# Reading an antibody interface with RGS2

The starting design is an antibody Fv that sits against helices and neighboring loops in the RGS domain of human Regulator of G-protein signaling 2 (RGS2). All structures and outcomes here are computed predictions, and none comes from an experiment.

Target sequence: AFDELLASKYGLAAFRAFLKSEFCEENIEFWLACEDFKKTKSPQKLSSKARKIYTDFIEKEAPKEINIDFQTKTLIAQNIQEATSGCFTTAQKRVYSLMENNSYPRFLESEFYQDLC

Starting design: VH: EVQLVQSGAEVKKPGASVKVSCKASGYTFTNRPIHWVRQAPGQGLEWIGGIKASSDTTKYRQKFQGRVTMTADTSTSTVYMELSSLRSEDTAVYYCARGDPNIPSEGSQQILSVWGQGTLVTVSS VL: DVQVTQSPSSLSASVGDRVTITCRSSQSLHILDGINGLSWYLHKPGKAPQLLIYEASTRASGVPDRFSGSGSGTDFTLTISSLQPEDFATYYCMQSLTSTLTFGQGTKVEIK

Backbone model:
């Protein structure tokens, strides 16, 4: 299952390589950044990490811009001023669903998956 | 403003190679793929391949595998497409285009919303 | 590779006409939540192609309302509700379900 792939050290590495070959590694990079963000316990560090995720992945023309709907982007922009551990949860779930429904089935048919096994 | 500016027209003989450049500006060059698309006279658009500099990744349509090489120079924000063993049927206008994110093309960021002006390559004896 | 086929290959029309172009895919282009990896482009000789529609039905910025896209799965349609003089061009669909992009053969829209 996709959640088991992401929990596996070698599975994640193979999937990341596949996404690179498909020009879309920012999706897994965003997901991983959000996982790290959720582990952050310091309120001070939450704000700085939230802003870095926003500038790296969310802003229009961000260097690793992910493709999410305008309403979700707008909500994130409002919430990063007083960031909580959940401010990216909607976007993270969206990107997870995109990877699970599009990238993961193609990965399972790829040489990256075959080399893993 | 995001722009792609291509090198000028080329005239080549059969069997030669051509190297077309595409200089990007107005965005973080390395983090978006650049695709190459051509149009031969009287023909439609044909995707050749793409390159994403940040991941050092290239992908080519099978028809061109072995004849095409795409490279990037990050210091000048420029992508190159080299096509070898040219034939008359390679006469075409060659375009570069930036791949943009598309909801939910999560495995593929392949909206081609910004295009270079095109480079005419003529292959004649 | 995913193949897409356009119909018709050409058509003649007058200013003000409604024009319909179809694109059929060899496999479903549906990705998630009704979103499909299909885009439409306009191309005039001597100019770069121009994105019109992405995700099957979403107009790109600056594209007039007379252009609309519809369809899902394997069957897609571009409609020009009232043809204008600047719309005489060749139109292409492109699939982007995978990173190996494929264009349709093109549909040339000519003045009658």
């Amino acid at each position: 299952a996709f959640d088991e792939l992401l929990a596996s050290k070698y599975g994640l590495a193979a999937f990341r390589a596949f996404l690179k070959s498909e020009f879309c590694e920012e999706n897994i990079e965003f997901w991983l950044a959000c996982e790290d963000f959720k582990k952050t316990k310091s309120p001070q560090k939450l704000s700085s990490k939230a802003r870095k995720i926003y500038t790296d992945f969310i802003e229009k023309e961000a260097p690793k811009e992910i493709n999410i709907d305008f309403q979700t982007k707008t909500l994130i922009a409002q919430n990063i001023q007083e960031a909580t551990s959940g401010c990216f949860t909607t976007a993270q779930k969206r990107v997870y669903s995109l990877m699970e429904n599009n990238s993961y089935p193609r990965f399972l048919e790829s040489e990256f998956y075959q080399d893993l096994c | 403003e995001v722009q792609l500016v291509q090198s000028g027209a080329e005239v080549k003989k059969p069997g030669a190679s051509v190297k077309v450049s595409c200089k990007a500006s107005g965005y973080t060059f390395t983090n978006r793929p650049i695709h190459w698309v051509r149009q031969a006279p009287g023909q439609g658009l044909e995707w050749i391949g793409g390159i994403k500099a940040s991941s050092d990744t290239t992908k080519y349509r099978q028809k061109f595998q072995g004849r095409v090489t795409m490279t990037a120079d990050t210091s000048t924000s420029t992508v190159y497409m080299e096509l070898s063993s040219l034939r008359s049927e390679d006469t075409a206008v060659y375009y570069c285009a930036r791949g943009d994110p598309n909801i939910p093309s999560e495995g593929s960021q392949q909206i081609l919303s910004v295009w270079g002006q095109g480079t005419l390559v003529t292959v004649s004896s | 590779d995913v193949q897409v086929t356009q119909s018709p290959s050409s058509l003649s029309a007058s200013v003000g006409d409604r024009v319909t172009i179809t694109c059929r895919s060899s496999q479903s282009l549906h990705i998630l939540d009704g979103i499909n990896g299909l885009s439409w482009y306009l191309h005039k000789p001597g100019k770069a192609p121009q994105l019109l529609i992405y995700e099957a039905s979403t107009r790109a910025s600056g594209v007039p309302d007379r252009f609309s896209g519809s369809g899902s799965g394997t069957d897609f349609t571009l409609t020009i509700s009232s043809l204008q003089p600047e719309d005489f061009a060749t139109y292409y669909c492109m699939q982007s379900l995978t990173s190996t992009l494929t264009f349709g053969q093109g549909t040339k829209v000519e003045i009658k």

Heavy- and light-chain residues carry the prefixes H: and L:, and unprefixed residues belong to the target. Numbering runs sequentially along each chain rather than following an antibody scheme.

H:P33, H:H35, H:K52, H:T57 and H:K59 gather around the target's aromatic F23. Basic side chains pair with acidic ones: H:K52 with E25 and E26, H:K59 with E22, H:R32 with E65, and H:R98 with E61. On the light chain, L:L32 lies against S97, L98 and N101, while L:D33 forms a salt bridge with R94.

Each design is compared with the parent sequence, meaning the best so far. Mutations carry forward only where stated.

## CDR-H2, CDR-H1 and the light-chain loops

What does H:S54→N do in CDR-H2? Predicted affinity stays about level. Serine has no lasting partner, whereas the longer asparagine hydrogen-bonds to the backbone of P63. H:E106 also gains contacts with I68, D69 and R94, so a busier interface need not rank better.

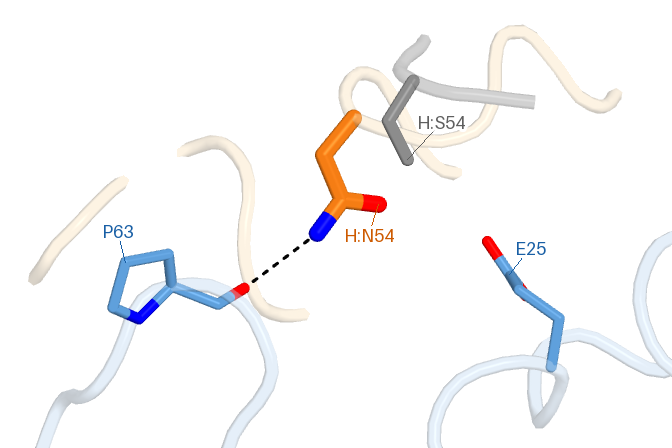
H:S54→N is shown near E25 and P63, with the old side chain gray, the new one orange and target residues blue. In every panel, a dashed line is a polar contact in that particular model; a bond that most other predictions lack is treated as absent in the text.

How does L:L97→S fare in CDR-L3? This design is a poorer predicted binder. Leucine only grazes N102 and R106, and serine gains a backbone hydrogen bond to N102. However, H:S55 loses contact with K20, H:P101 with N67, and L:I31 with N102. Leucine may help position the surrounding loops.

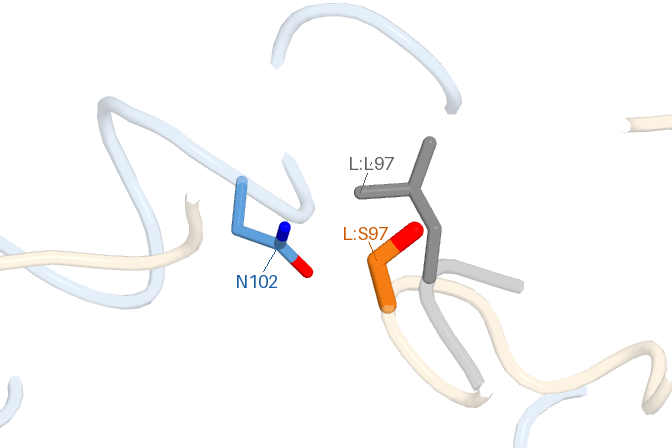
L:L97→S is shown beside target N102.

What follows from exchanging basic residues in H:R32→K/H:K52→R? The pair is predicted to be harmless, without benefit. Arginine at H:52 reproduces lysine's contacts with F23 and its salt bridges to E25 and E26. The shorter lysine at H:32 gives up the E65 salt bridge, a loss that new hydrogen bonding from H:S105 to N67 may offset.

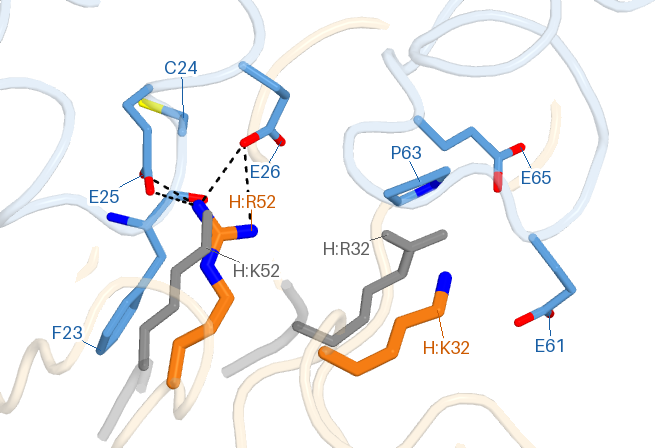
H:R32→K/H:K52→R appears with F23, E25, E26 and E65.

Does the shape change of L:L32→I matter in CDR-L1? The design ranks about the same. Isoleucine, which branches closer to the backbone, keeps S97 and L98 but loses N101. The binder also shifts on the target, with H:R32 reaching E61 and H:N102 reaching E65.

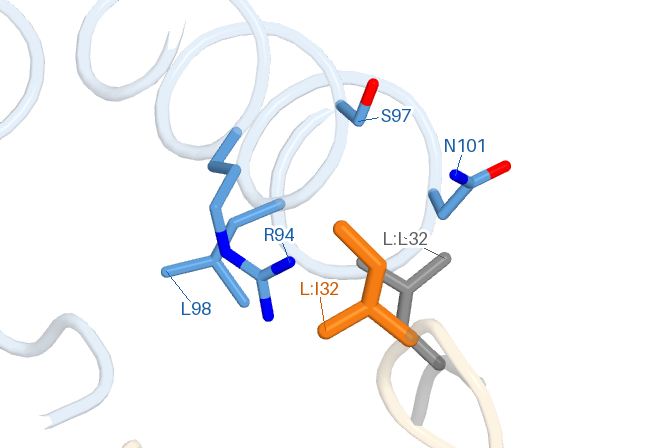
L:L32→I is drawn with R94, S97, L98 and N101.

## CDR-H3 with CDR-L1 and CDR-H1

What comes of H:E106→I/L:L32→W? Predicted binding hardly changes. Where glutamate only brushes L98, isoleucine rests against L98 and N102, and its backbone hydrogen-bonds to R106. Tryptophan loses leucine's L98 contact, keeps S97 and N101, and adds a hydrogen bond to S97. Nonpolar contact with L98 thus passes from one chain to the other, perhaps an even trade.

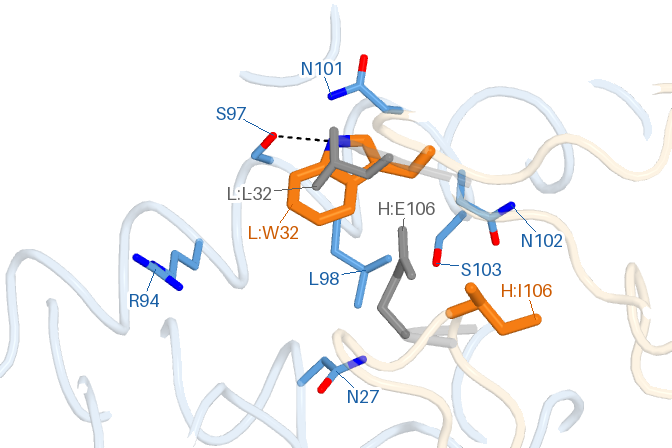
H:E106→I/L:L32→W is shown around S97, L98, N101 and N102.

How does H:T28→W/H:N102→L compare? It is a better predicted binder and becomes the parent sequence. Threonine has no regular partner, but tryptophan lies against P63, and aromatic faces generally suit proline rings. Leucine at H:102 only skims N67, as asparagine does. Elsewhere, H:S54 gains a hydrogen bond to E25, and the H:S105 backbone bonds to N27 and N67. Tryptophan offers a plausible explanation, but neither mutation is introduced alone, so the credit belongs to the pair.

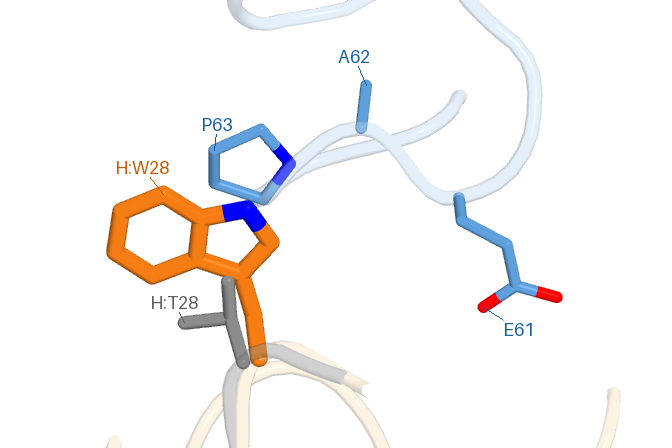
H:T28→W is shown beside E61, A62 and P63.

## Along CDR-H3

What is the effect of a branched, nonpolar side chain in H:S108→I? Predicted affinity falls. Serine sits against E22 and C24 and hydrogen-bonds to R106. Isoleucine still touches E22 and C24 but has no hydroxyl for that bond. Hydrogen bonds from H:S54 to E25, H:T57 to K20 and H:E106 to S103 also disappear, suggesting a wider disturbance.

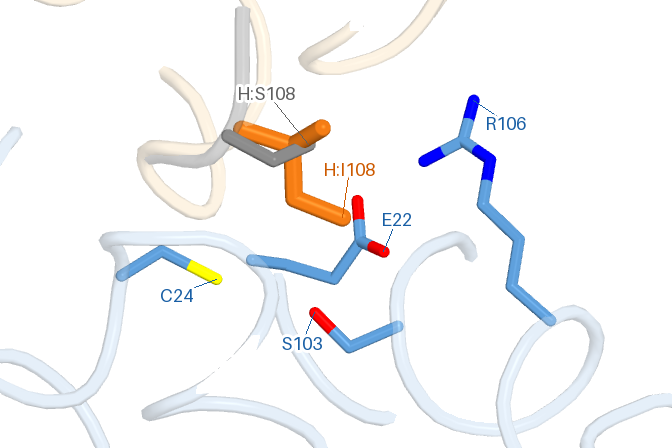
H:S108→I is drawn among E22, C24, S103 and R106.

And a polar ring at the same position, H:S108→H? This mutation is predicted to diminish binding. Histidine retains the C24 contact and the R106 hydrogen bond but leaves E22. In CDR-H1, H:W28 trades P63 for E61, H:N31 loses P63, and H:R32 loses its E65 salt bridge. Since keeping the R106 bond is not enough, excess bulk is a likelier common explanation for histidine and isoleucine.

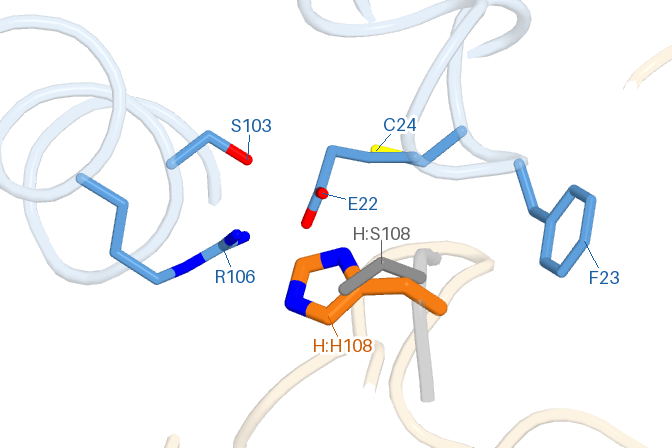
H:S108→H appears with E22, F23, C24, S103 and R106.

What happens with H:G99→P near the base of the loop? The design ranks slightly better, and proline joins the parent sequence. Neither residue holds a contact with the target. Elsewhere, H:R32 bonds to N67, H:L102 reaches K60, and H:S55 replaces H:S54 at E25, although the salt bridge from H:R98 to E61 is lost. Proline restricts backbone motion and may favor a useful loop shape.

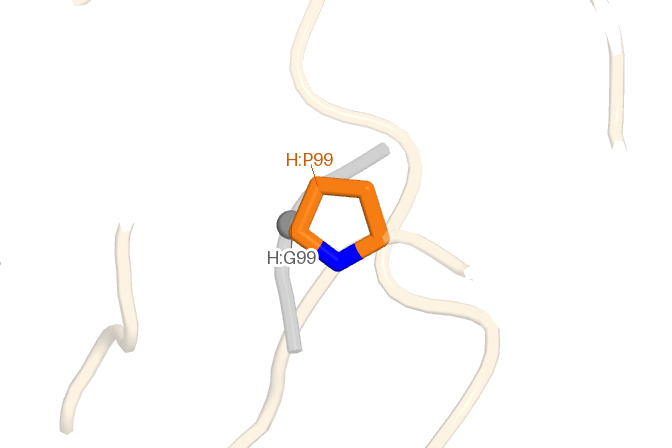
H:G99→P is shown with the old binder laid onto the new pose.

## Where the light chain meets CDR-H3

How does L:L32→I behave in this parent sequence? It is again predicted to be harmless, with no gain. Isoleucine holds S97 and L98 and lets go of N101, just as before. Agreement between the two backgrounds suggests that the N101 contact is dispensable.

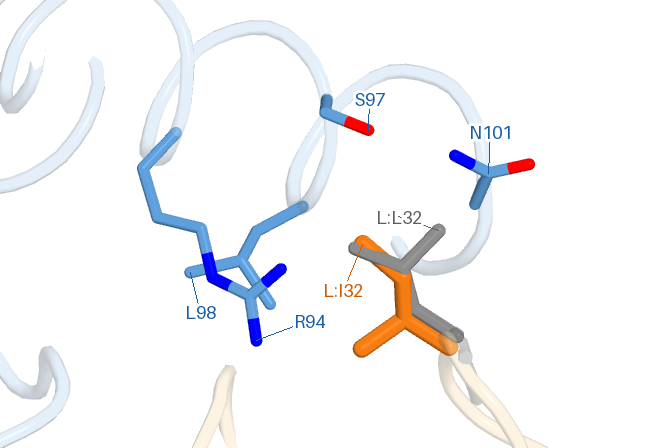
L:L32→I is shown against R94, S97, L98 and N101.

What about the combination H:S108→N/L:L32→I? It ranks level with the parent sequence. Asparagine keeps serine's current C24 contact and N102 hydrogen bond, and exchanges the R106 bond for bonds to N27 and S103. Isoleucine touches R94 in place of N101. Because L:L32→I is neutral alone, asparagine appears tolerated, which fits a preference for compact polar residues at H:108.

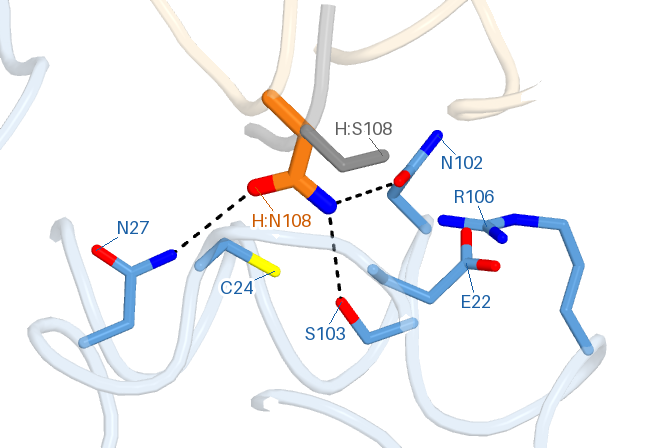
H:S108→N is drawn with C24, N27, N102, S103 and R106.

Does an aromatic ring from H:P104→F change the ranking? The design ranks much the same. Proline has no persistent contact in the parent sequence, while phenylalanine reaches D69, F70 and K73. The added surface may be balanced by losses elsewhere, including the hydrogen bonds from H:R32 to N67 and from H:S108 to N102.

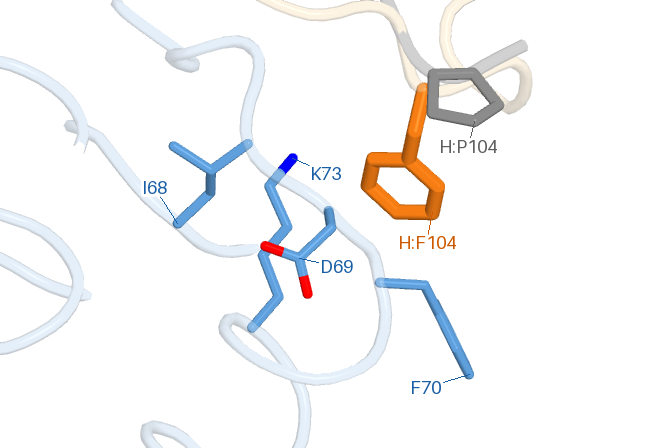
H:P104→F appears beside I68, D69, F70 and K73.

What does removing a side chain with H:L102→G do? Predicted affinity is essentially unchanged. Leucine leans on K60, and glycine makes no replacement contact, though H:P101 now meets E61. The leucine side chain therefore seems to contribute little in this background, despite arriving in a pair predicted to be helpful.

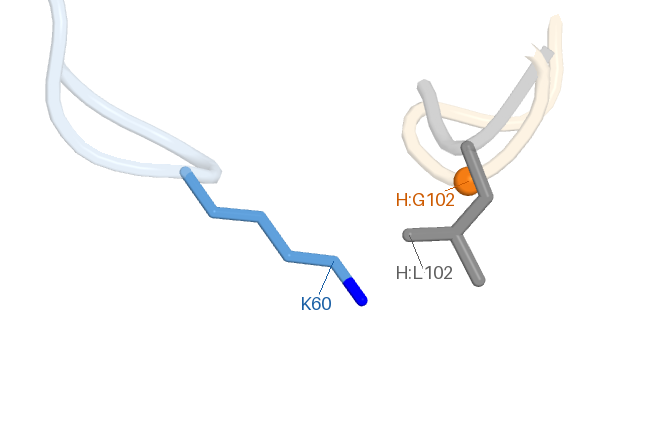
H:L102→G is shown next to K60.

How does L:T98→Q fare in CDR-L3? It makes neither a better nor a poorer predicted binder. Threonine is almost out of reach of E22 and R106, whereas the longer glutamine settles against R106. Meanwhile H:R32 loses its bond to N67 and H:S108 its bond to N102, possibly canceling any benefit.

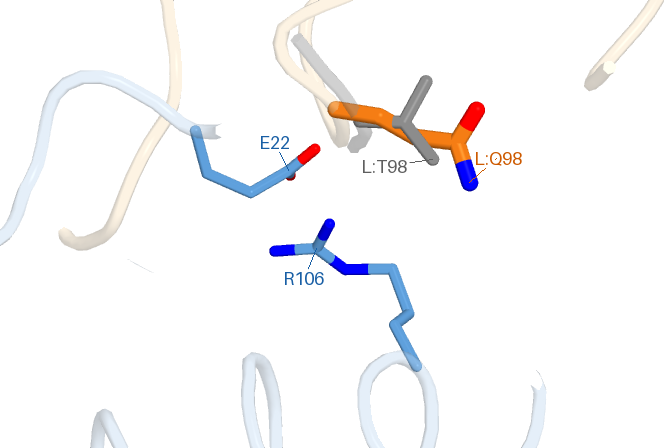
L:T98→Q is drawn with E22 and R106.

What does H:E106→I do on its own? Predicted binding holds steady. In this parent sequence, glutamate touches L98 and forms a salt bridge with R94, but also lies near the similarly charged D69. Isoleucine keeps L98 while removing both attraction and repulsion, which may roughly cancel. The salt bridge from L:D33 to R94 also disappears.

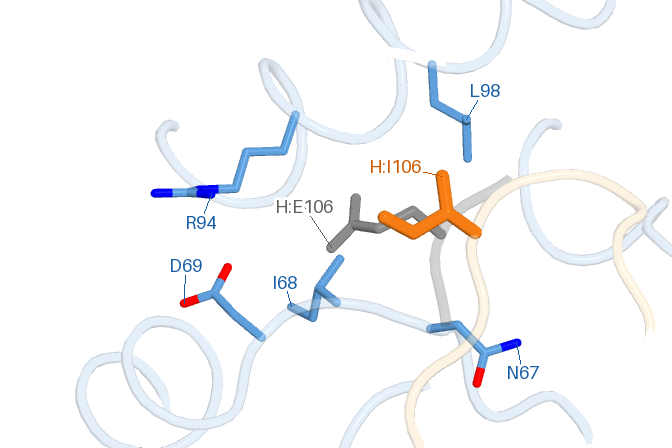
H:E106→I is shown among N67, I68, D69, R94 and L98.

## The CDR-H3 base, CDR-H1 and CDR-L1

What results from H:I111→P? It is predicted to boost binding slightly and enters the parent sequence. Neither isoleucine nor proline engages the target consistently. Nearby, H:Q109 gains a hydrogen bond to the E22 backbone, while H:E106 leaves L98 and H:S108 loses its R106 bond. These contacts do not clearly explain the result, though a stiffer loop might.

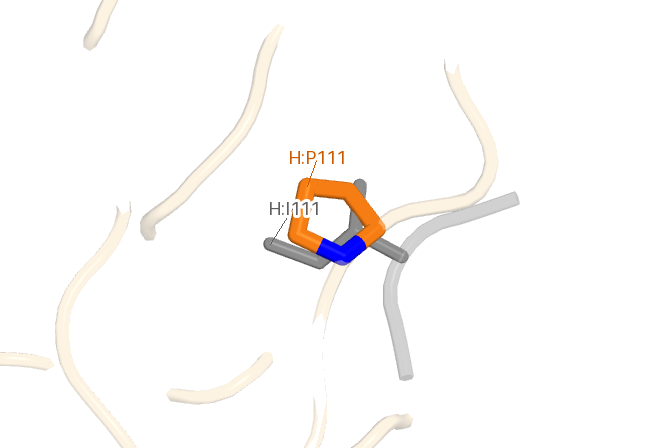
H:I111→P is shown with no target residue close enough to draw.

Where does H:Y27→H/L:I31→Y rank? It stands about even with the parent sequence. Tyrosine at H:27 rests on E61, which the smaller histidine scarcely reaches. At L:31, tyrosine makes a definite contact with N102, where isoleucine only brushes the helix. The mutations may offset each other, or both may matter little.

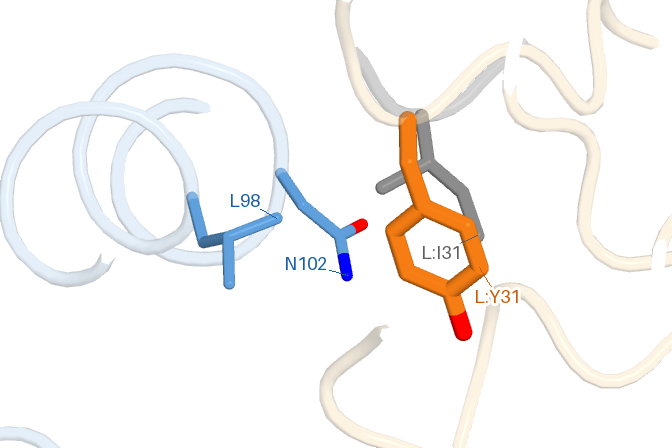
L:I31→Y is drawn beside L98 and N102.

## The whole interface

The best design overall carries H:T28→W/H:G99→P/H:N102→L/H:I111→P and is a far better predicted binder than the start, with a confidently modelled interface.

Final design: VH: EVQLVQSGAEVKKPGASVKVSCKASGYWFTNRPIHWVRQAPGQGLEWIGGIKASSDTTKYRQKFQGRVTMTADTSTSTVYMELSSLRSEDTAVYYCARPDPLIPSEGSQQPLSVWGQGTLVTVSS VL: DVQVTQSPSSLSASVGDRVTITCRSSQSLHILDGINGLSWYLHKPGKAPQLLIYEASTRASGVPDRFSGSGSGTDFTLTISSLQPEDFATYYCMQSLTSTLTFGQGTKVEIK

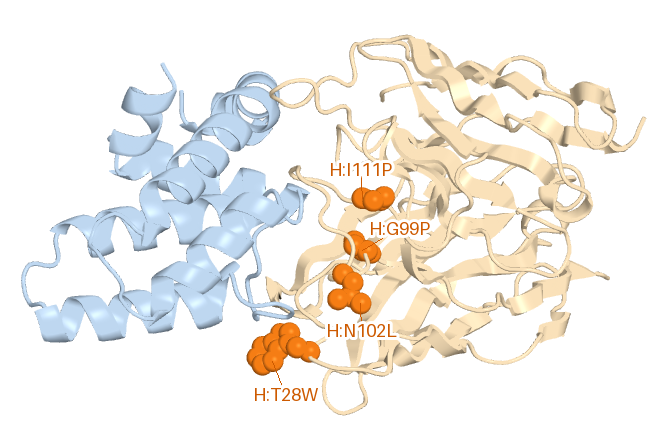
The final complex shows the target in pale blue and the binder in pale orange, with side chains that differ from the start as orange spheres.

The predictions favor a binder that surrounds F23 with H:P33, H:H35, H:T57 and the long side chains of H:K52 and H:K59. Positive charge at H:52, H:59 and H:32 complements E25 and E26, E22, and E65, respectively. On the light chain, a hydrophobic residue at L:32 covers the helix around S97, L:D33 pairs with R94, and L:S99 hydrogen-bonds to E22. Many of these positions are never mutated, so their importance is inferred from contacts alone.

The predictions also favor prolines at H:99 and H:111, which probably shape CDR-H3, and tryptophan at H:28, introduced alongside leucine at H:102. That leucine appears replaceable, and the tryptophan's P63 contact does not persist in the final interface, so the pair's mechanism remains uncertain.

H:108 is best kept compact and polar, as serine or asparagine. The predictions disfavor bulkier isoleucine or histidine there, as well as trimming L:L97 to serine. Extra contacts from larger side chains at H:54, H:104 or L:98 bring no predicted advantage by themselves.